# Recognition of an Alicyclobacillus arsenate reductase-related protein by a nanobody

The starting design was a 119-residue nanobody placed against a largely helical patch of an arsenate reductase-related protein from Alicyclobacillus. Every structure and binding outcome described here was computed rather than measured.

Target sequence: MYSLYHLYGYRRCSTCRNAQAFLERLGADVSFHDIVEHPPDVATLHTWLEAVGGDIRSLVNTRGEVYRRRGLKEVAWPVDTWLEEMHRDGKLIRRPVLVTPSERVIVGFDEAAYRDAVAEEQAP

Starting binder sequence: EVQLVESGGGVVQPGGSLRLSCAASGSTSNIRLMAWYRQAPGKQRELVALIFSSGRTHSADSVKGRFTISRVNAKDTVYLQMNSLRPEDTALYYCYMLIKRDGRYRRYWGQGTLVTVSS

Predicted structure:
Amino acid sequence: MYSLYHLYGYRRCSTCRNAQAFLERLGADVSFHDIVEHPPDVATLHTWLEAVGGDIRSLVNTRGEVYRRRGLKEVAWPVDTWLEEMHRDGKLIRRPVLVTPSERVIVGFDEAAYRDAVAEEQAP
Amino acid sequence: EVQLVESGGGVVQPGGSLRLSCAASGSTSNIRLMAWYRQAPGKQRELVALIFSSGRTHSADSVKGRFTISRVNAKDTVYLQMNSLRPEDTALYYCYMLIKRDGRYRRYWGQGTLVTVSS
Repeated sequence: MYSLYHLYGYRRCSTCRNAQAFLERLGADVSFHDIVEHPPDVATLHTWLEAVGGDIRSLVNTRGEVYRRRGLKEVAWPVDTWLEEMHRDGKLIRRPVLVTPSERVIVGFDEAAYRDAVAEEQAP
Repeated sequence: EVQLVESGGGVVQPGGSLRLSCAASGSTSNIRLMAWYRQAPGKQRELVALIFSSGRTHSADSVKGRFTISRVNAKDTVYLQMNSLRPEDTALYYCYMLIKRDGRYRRYWGQGTLVTVSS
């Protein structure tokens, strides 16, 4: 019995659907979490930030319409404000986010990174 | 192994106060985040307040101005001061800690302490 992977994304995002299909082809048991319908809480987002090295820009969806419409390129918000805003609007969160059974966090769909992560979870 | 032990729950009248505490035992030298969650019957567990390793805090909108999270800097203990309690604050309150051990981040949960606010 394999441990559960958590994929966070948006159900209308083709990249997120592709990421889920890729993981399933690798034999991963995947639970999908829609970040627009149920945005992660601030503690979860902070956990992801720590796991990816602490650079808030790695979690922000700078290519999204909400980011552009709100003019967020020009803001100088502290990290805590970014996390609060991401909780209020999941479209600000870069997607997909993969959380492995061992709590590794991978932001964005990268096939090589996903293969490595699945292999690591199966290694003794 | 790390264990979280909550205390301070109980029954209090509306408008009253309680102070919850949570102590971590075991190897805890690298705690990255401490938080309190709560779960009322039939509802999803929700974040109440958290304190970052920097000392900055965040509280849910529903408790801002009434609940204060704090820690003693050199200790593995987190507190939740709950003032102006309301019946809707009735819930099982859980301690949460994110701890870095052996290069990996691990999430720890307490067993919960019950807070009941009733007249």

Residues are numbered sequentially along each chain, without an antibody numbering scheme.

The binder's Leu33, Leu47, Leu50, Phe52, Leu98 and Tyr105 lay along the target helix bearing Val42, Ala43, His46, Thr47, Glu50 and Ala51. Its Arg32, Arg56 and Arg107 formed salt bridges with the target's Glu50, Asp80 and Glu103, respectively, while its Tyr37 and His58 hydrogen-bonded to the target's Asp41 and Glu84. Each step edited the best design so far, called the baseline.

## 1. p.Arg32Glu

Introducing p.Arg32Glu into CDR1 sharply decreased the predicted affinity. The arginine had paired with the target's Glu50, and the variant had no reliable pose. Reversing the charge probably turned attraction into repulsion. The starting design remained the baseline.

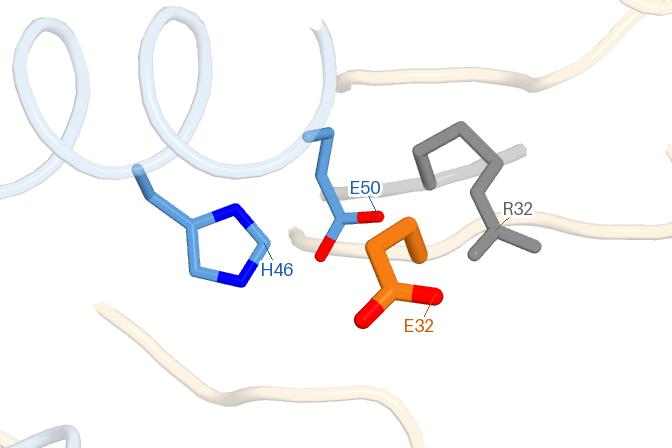
The p.Arg32Glu site with target His46 and Glu50, showing the old side chain in gray, the new in orange and target residues in blue. Throughout, dashed lines are the polar contacts of just the one model drawn; a bond that most other predictions lack is treated as absent in the text.

## 2. p.Tyr105Phe

The p.Tyr105Phe variant seemed, in the model, to bind more strongly than the baseline. Without its hydroxyl, this CDR3 ring still rested on the target's Glu50 and Ala51. Elsewhere, binder Asp61 gained a salt bridge with target Arg88, and binder Phe52 left target Leu83. The local contacts did not explain the gain. The edit was carried forward.

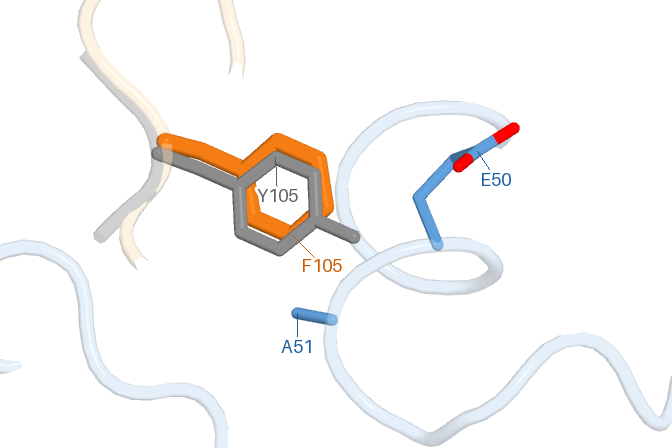
The p.Tyr105Phe edit beside target Glu50 and Ala51.

## 3. p.Phe105Gly

With p.Phe105Gly, binding was expected to stay about level. Glycine made no lasting target contact, and the Asp61 bridge disappeared. However, binder Tyr96 gained a hydrogen bond to target Thr47, one of several shifts that may have offset the missing ring. The baseline kept Phe105.

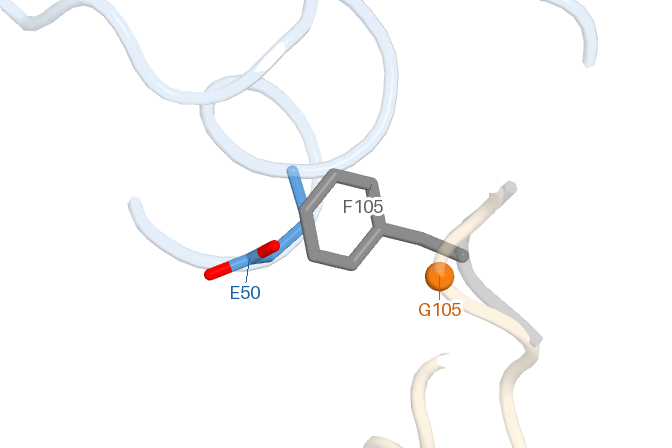
The p.Phe105Gly site and target Glu50, with the old binder laid onto the new pose.

## 4. p.Arg107Gln

The p.Arg107Gln mutant looked like a large step backward in predicted binding. In CDR3, Arg107 had bridged to Glu103 on a target strand, and with glutamine no dependable pose emerged. A neutral amide can hydrogen-bond but cannot form an ion pair, which suggested that the charge mattered. Arginine stayed.

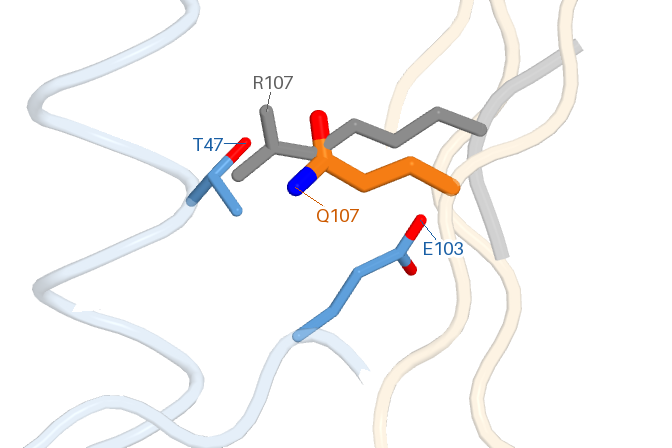
The p.Arg107Gln edit with target Thr47 and Glu103.

## 5. p.Leu98Phe

Introducing p.Leu98Phe into CDR3 greatly increased the computed affinity. Leucine had touched the target's Thr47, whereas phenylalanine reached both Thr47 and Glu50, a helical turn apart. Binder Arg107 also gained a hydrogen bond to Thr47. The broad ring plausibly covered this stretch of helix more fully. This variant became the baseline.

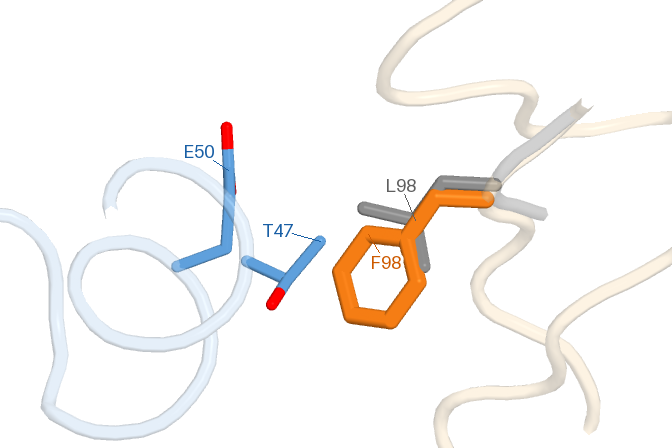
The p.Leu98Phe edit beside target Thr47 and Glu50.

## 6. p.Leu33Gln + p.Phe52His + p.Arg107His

The p.Leu33Gln + p.Phe52His + p.Arg107His variant was predicted to bind far less strongly. Binder Leu33 had covered target Ala43 and His46, Phe52 had met target His46 and Asp80, and Arg107 had engaged target Thr47 and Glu103. No credible pose remained. A shorter, mostly neutral histidine at 107 fitted the lesson of step 4, but the two polar replacements could also have been responsible. None was kept.

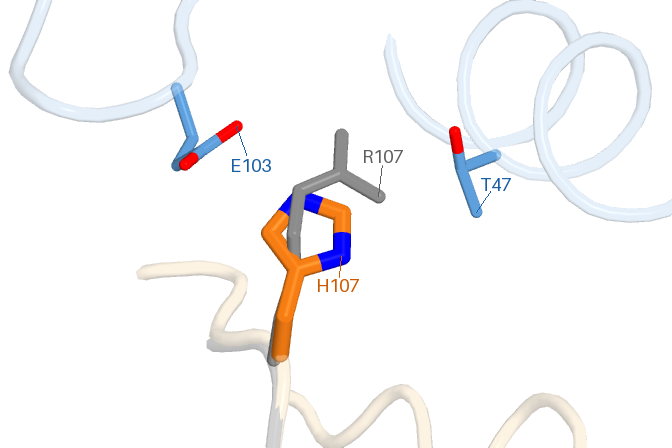
The p.Arg107His edit with target Thr47 and Glu103, the variant laid onto the earlier design's pose.

## 7. p.Leu50Ser

Once p.Leu50Ser was made in CDR2, expected binding held roughly steady. Leucine had sat against the target's Val42 and Ala43, while serine only grazed Ala43. Binder Leu33 and Phe52 also lost touch with target His46 and Asp80, respectively. This packing apparently contributed little here, but the edit brought no advantage and was dropped.

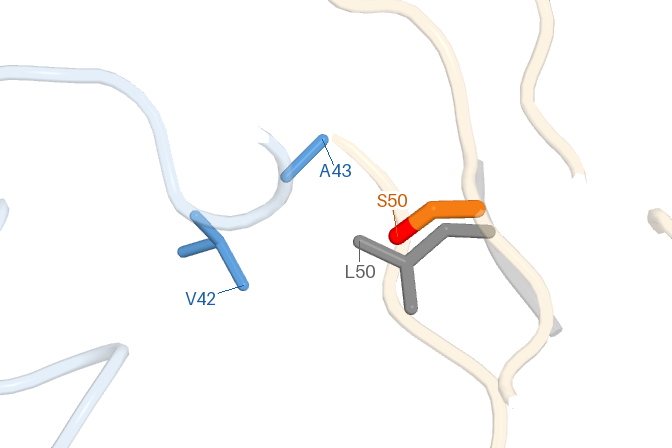
The p.Leu50Ser edit facing target Val42 and Ala43.

## 8. p.Arg32Ser + p.Leu33Val + p.Arg56Tyr

The p.Arg32Ser + p.Leu33Val + p.Arg56Tyr mutant looked like a major setback in the prediction. It removed the cations paired with target Glu50 and Asp80, shortened the side chain over target Ala43 and His46, and could not be placed with confidence. Losing two salt bridges was a plausible cause, although the edits could not be separated. The baseline stood.

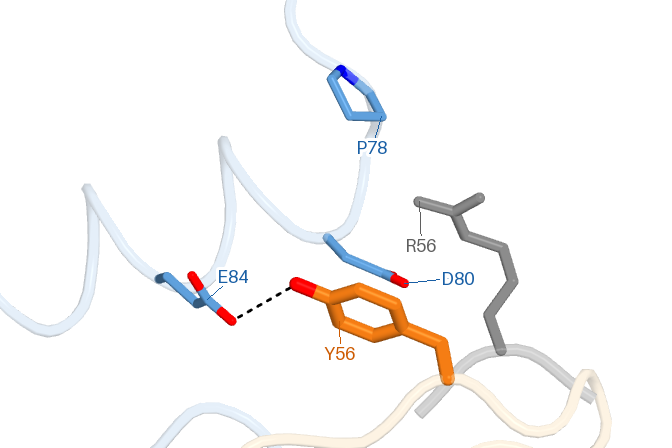
The p.Arg56Tyr edit near target Pro78, Asp80 and Glu84.

## 9. p.Phe98Thr

Introducing p.Phe98Thr lowered the predicted affinity. Where the ring had spanned the target's Thr47 and Glu50, threonine merely brushed Thr47, and binder Arg107 lost its hydrogen bond to that residue. New polar contacts from binder Arg104 to target Ser102 and Glu120 did not appear to compensate for the reduced packing. Phe98 was retained.

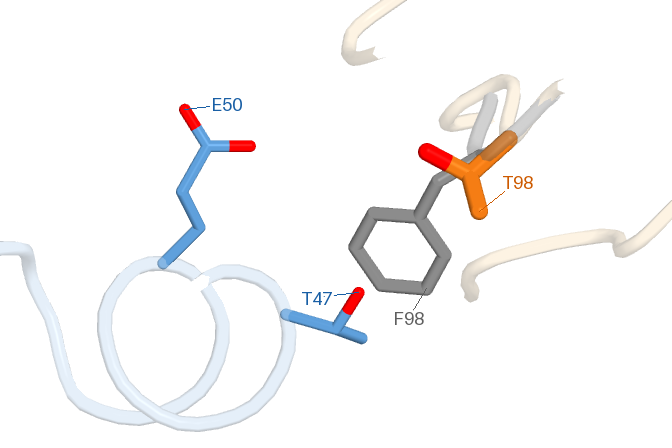
The p.Phe98Thr edit with target Thr47 and Glu50.

## 10. p.Phe52Gly

The p.Phe52Gly variant seemed to bind about as strongly as the baseline in the model. The CDR2 ring had contacted target His46 and Asp80, whereas glycine scarcely reached His46. Meanwhile, binder Tyr96 settled against target Thr47. The ring thus appeared dispensable, though the baseline was left unchanged.

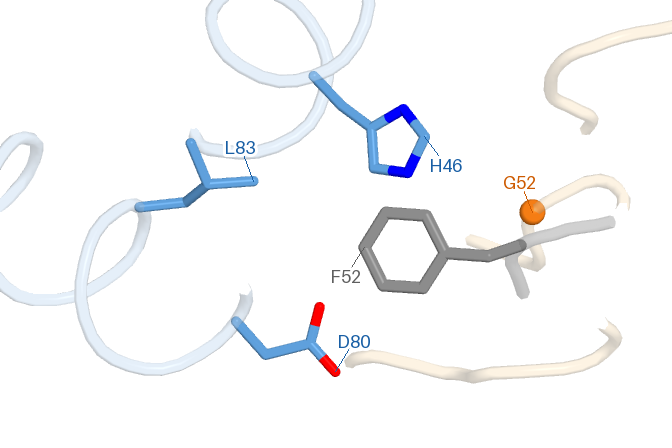
The p.Phe52Gly site with target His46, Asp80 and Leu83.

## 11. p.Leu50Phe + p.Arg56Leu + p.Arg104Met

With p.Leu50Phe + p.Arg56Leu + p.Arg104Met, binding was expected to fall steeply. The binder adopted a different pose. Residue 50 moved from target Val42 and Ala43 to target Arg115 and Ala119, and residue 56 traded its bridge with target Asp80 for packing on target Leu26. Residue 104, formerly skimming target Ser102, had no stable partner. Added bulk and lost charge may both have disfavored the original pose. All three edits were discarded.

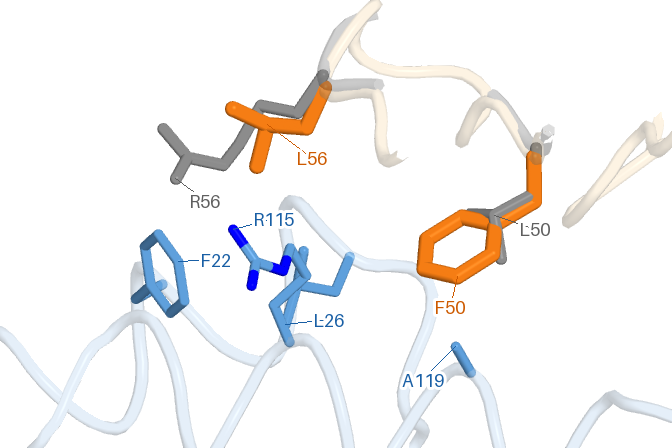
The p.Arg56Leu and p.Leu50Phe edits with target Phe22, Leu26, Arg115 and Ala119, the old binder laid onto the new pose.

## 12. p.Leu50Phe

Taken alone, p.Leu50Phe looked like a step backward in computed binding. Phenylalanine kept leucine's contacts with the target's Val42 and Ala43, but binder His58 lost its hold on Val42. Since serine had been tolerated, the likely problem was crowding. This edit alone did not reproduce the larger loss of step 11. Leu50 stayed.

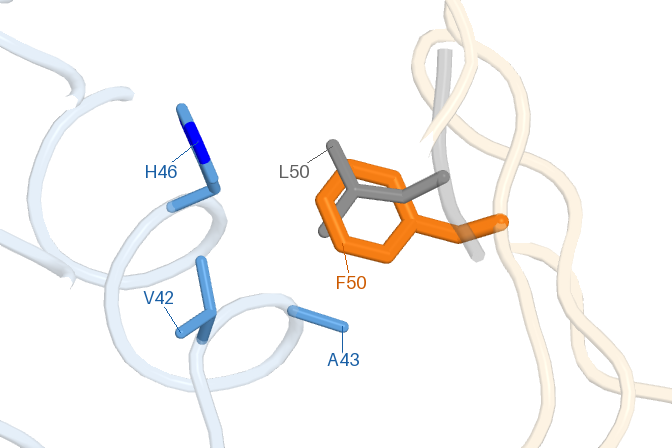
The p.Leu50Phe edit beside target Val42, Ala43 and His46.

## 13. p.Arg32Lys + p.Phe52Leu + p.Phe105Tyr

Introducing p.Arg32Lys + p.Phe52Leu + p.Phe105Tyr increased the predicted affinity. Lys32 preserved the salt bridge with target Glu50, and Tyr105 added a hydrogen bond to that same carboxylate while keeping the ring's packing. Leu52 touched target His46 but no longer Asp80, and binder Leu50 now reached His46 too. The tyrosine had made no such bond in the starting design, so its value may have depended on its surroundings. No single edit could be credited from this step, and all three entered the baseline.

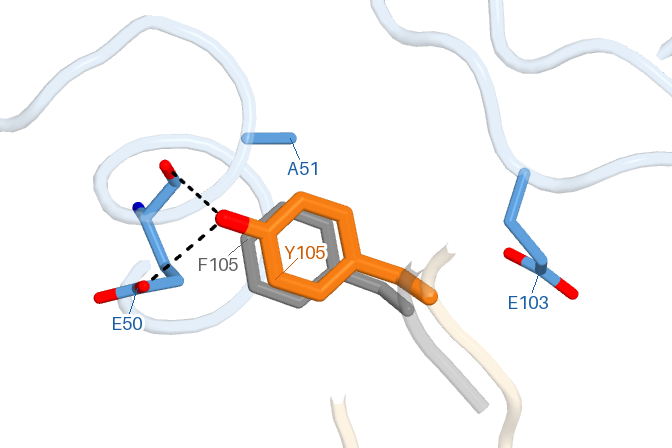
The p.Phe105Tyr edit with target Glu50, Ala51 and Glu103.

## 14. p.Leu33Ile + p.Leu50Tyr + p.Tyr105Lys

The p.Leu33Ile + p.Leu50Tyr + p.Tyr105Lys variant was modelled as binding much more weakly. The two leucines had covered target Val42, Ala43 and His46 between them, and the tyrosine had engaged target Glu50 and Ala51. The variant yielded no trustworthy pose. Crowding at 50 would agree with step 12, but altered branching at 33 or the missing ring at 105 might have contributed. The baseline held.

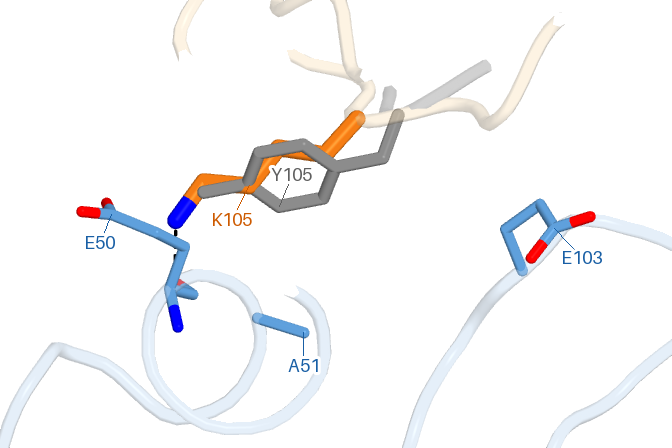
The p.Tyr105Lys edit near target Glu50, Ala51 and Glu103.

## 15. p.Tyr105Ser

With p.Tyr105Ser, binding was expected to decrease. Serine gave up the hydrogen bond to target Glu50 and the packing on Glu50 and Ala51, making only glancing contacts. Binder Lys100 gained a bridge to Glu50, apparently without making up the difference. Removing the ring had been harmless in step 3, so the cost here may have reflected the lost hydrogen bond or the changed neighbors. Tyr105 was kept.

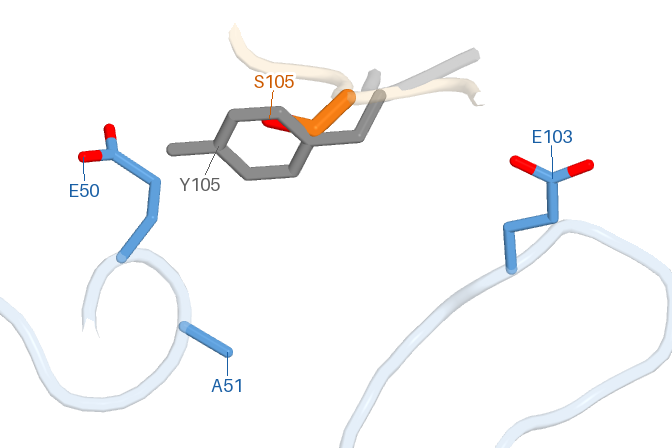
The p.Tyr105Ser edit with target Glu50, Ala51 and Glu103.

## 16. p.Phe98Pro

The p.Phe98Pro mutant looked far poorer in predicted binding. Proline still met target Thr47 but not Glu50. Binder Lys32 also lost its packing on Glu50, and Tyr105 its hydrogen bond, despite new contacts elsewhere. Beyond removing the ring, proline may have distorted the base of CDR3, which would explain a larger loss than with threonine. The edit was rejected.

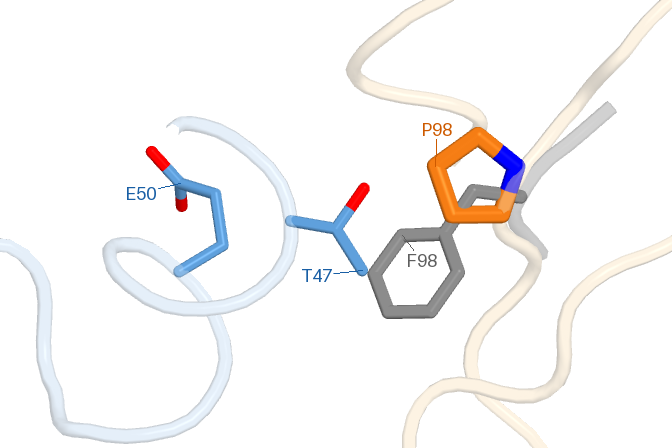
The p.Phe98Pro edit beside target Thr47 and Glu50.

## 17. p.Leu52Phe

Introducing p.Leu52Phe decreased the computed affinity. The ring added contact with target Asp80 to that with His46, but binder Leu50 left His46, Phe98 left target Glu50, and Tyr105 lost its hydrogen bond. The bulkier residue seemed to keep its neighbors from seating well. This reversal showed that leucine was favored in this background, and it was retained.

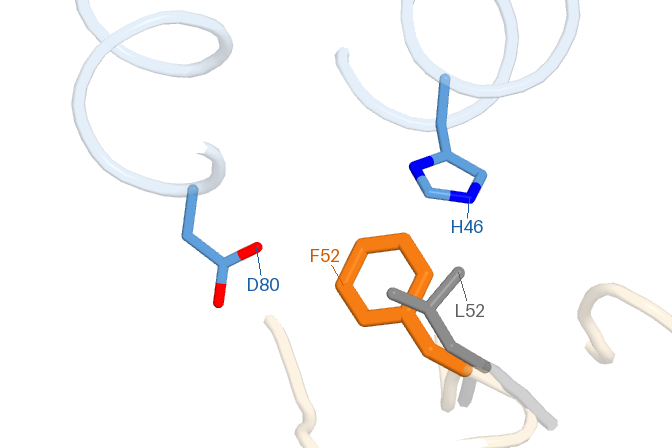
The p.Leu52Phe edit with target His46 and Asp80.

## The final design and what the target favored

The best design came from step 13 and carried p.Arg32Lys + p.Phe52Leu + p.Leu98Phe, with position 105 back at its original tyrosine. It was predicted to bind far better than the starting design, through a confidently modelled interface.

Final binder sequence: EVQLVESGGGVVQPGGSLRLSCAASGSTSNIKLMAWYRQAPGKQRELVALILSSGRTHSADSVKGRFTISRVNAKDTVYLQMNSLRPEDTALYYCYMFIKRDGRYRRYWGQGTLVTVSS

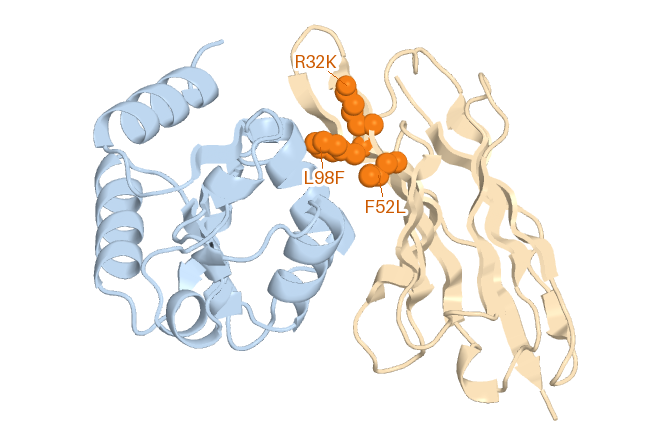
The final complex, with the target in pale blue, the binder in pale orange and side chains differing from the start as orange spheres.

The predictions favored a binder organized around the target's Thr47 and Glu50. That meant phenylalanine at binder position 98 spanning both, a cation at 32 pairing with Glu50, and arginine at 107 linking Thr47 to target Glu103. Tyrosine at 105 suited the final setting, where it hydrogen-bonded to Glu50.

Over the target's Val42, Ala43 and His46, the predictions favored leucine at binder positions 50 and 52, with tolerance for the smaller residues tried. Leu33 and Arg56, the partner of target Asp80, appeared worth keeping, although they were changed only in combination. The binder's Tyr37, Leu47 and His58 held their places untested. The predictions disfavored an acid at 32, loss of charge at 107, threonine or proline at 98, and aromatic bulk at 50 or, in the final setting, at 52.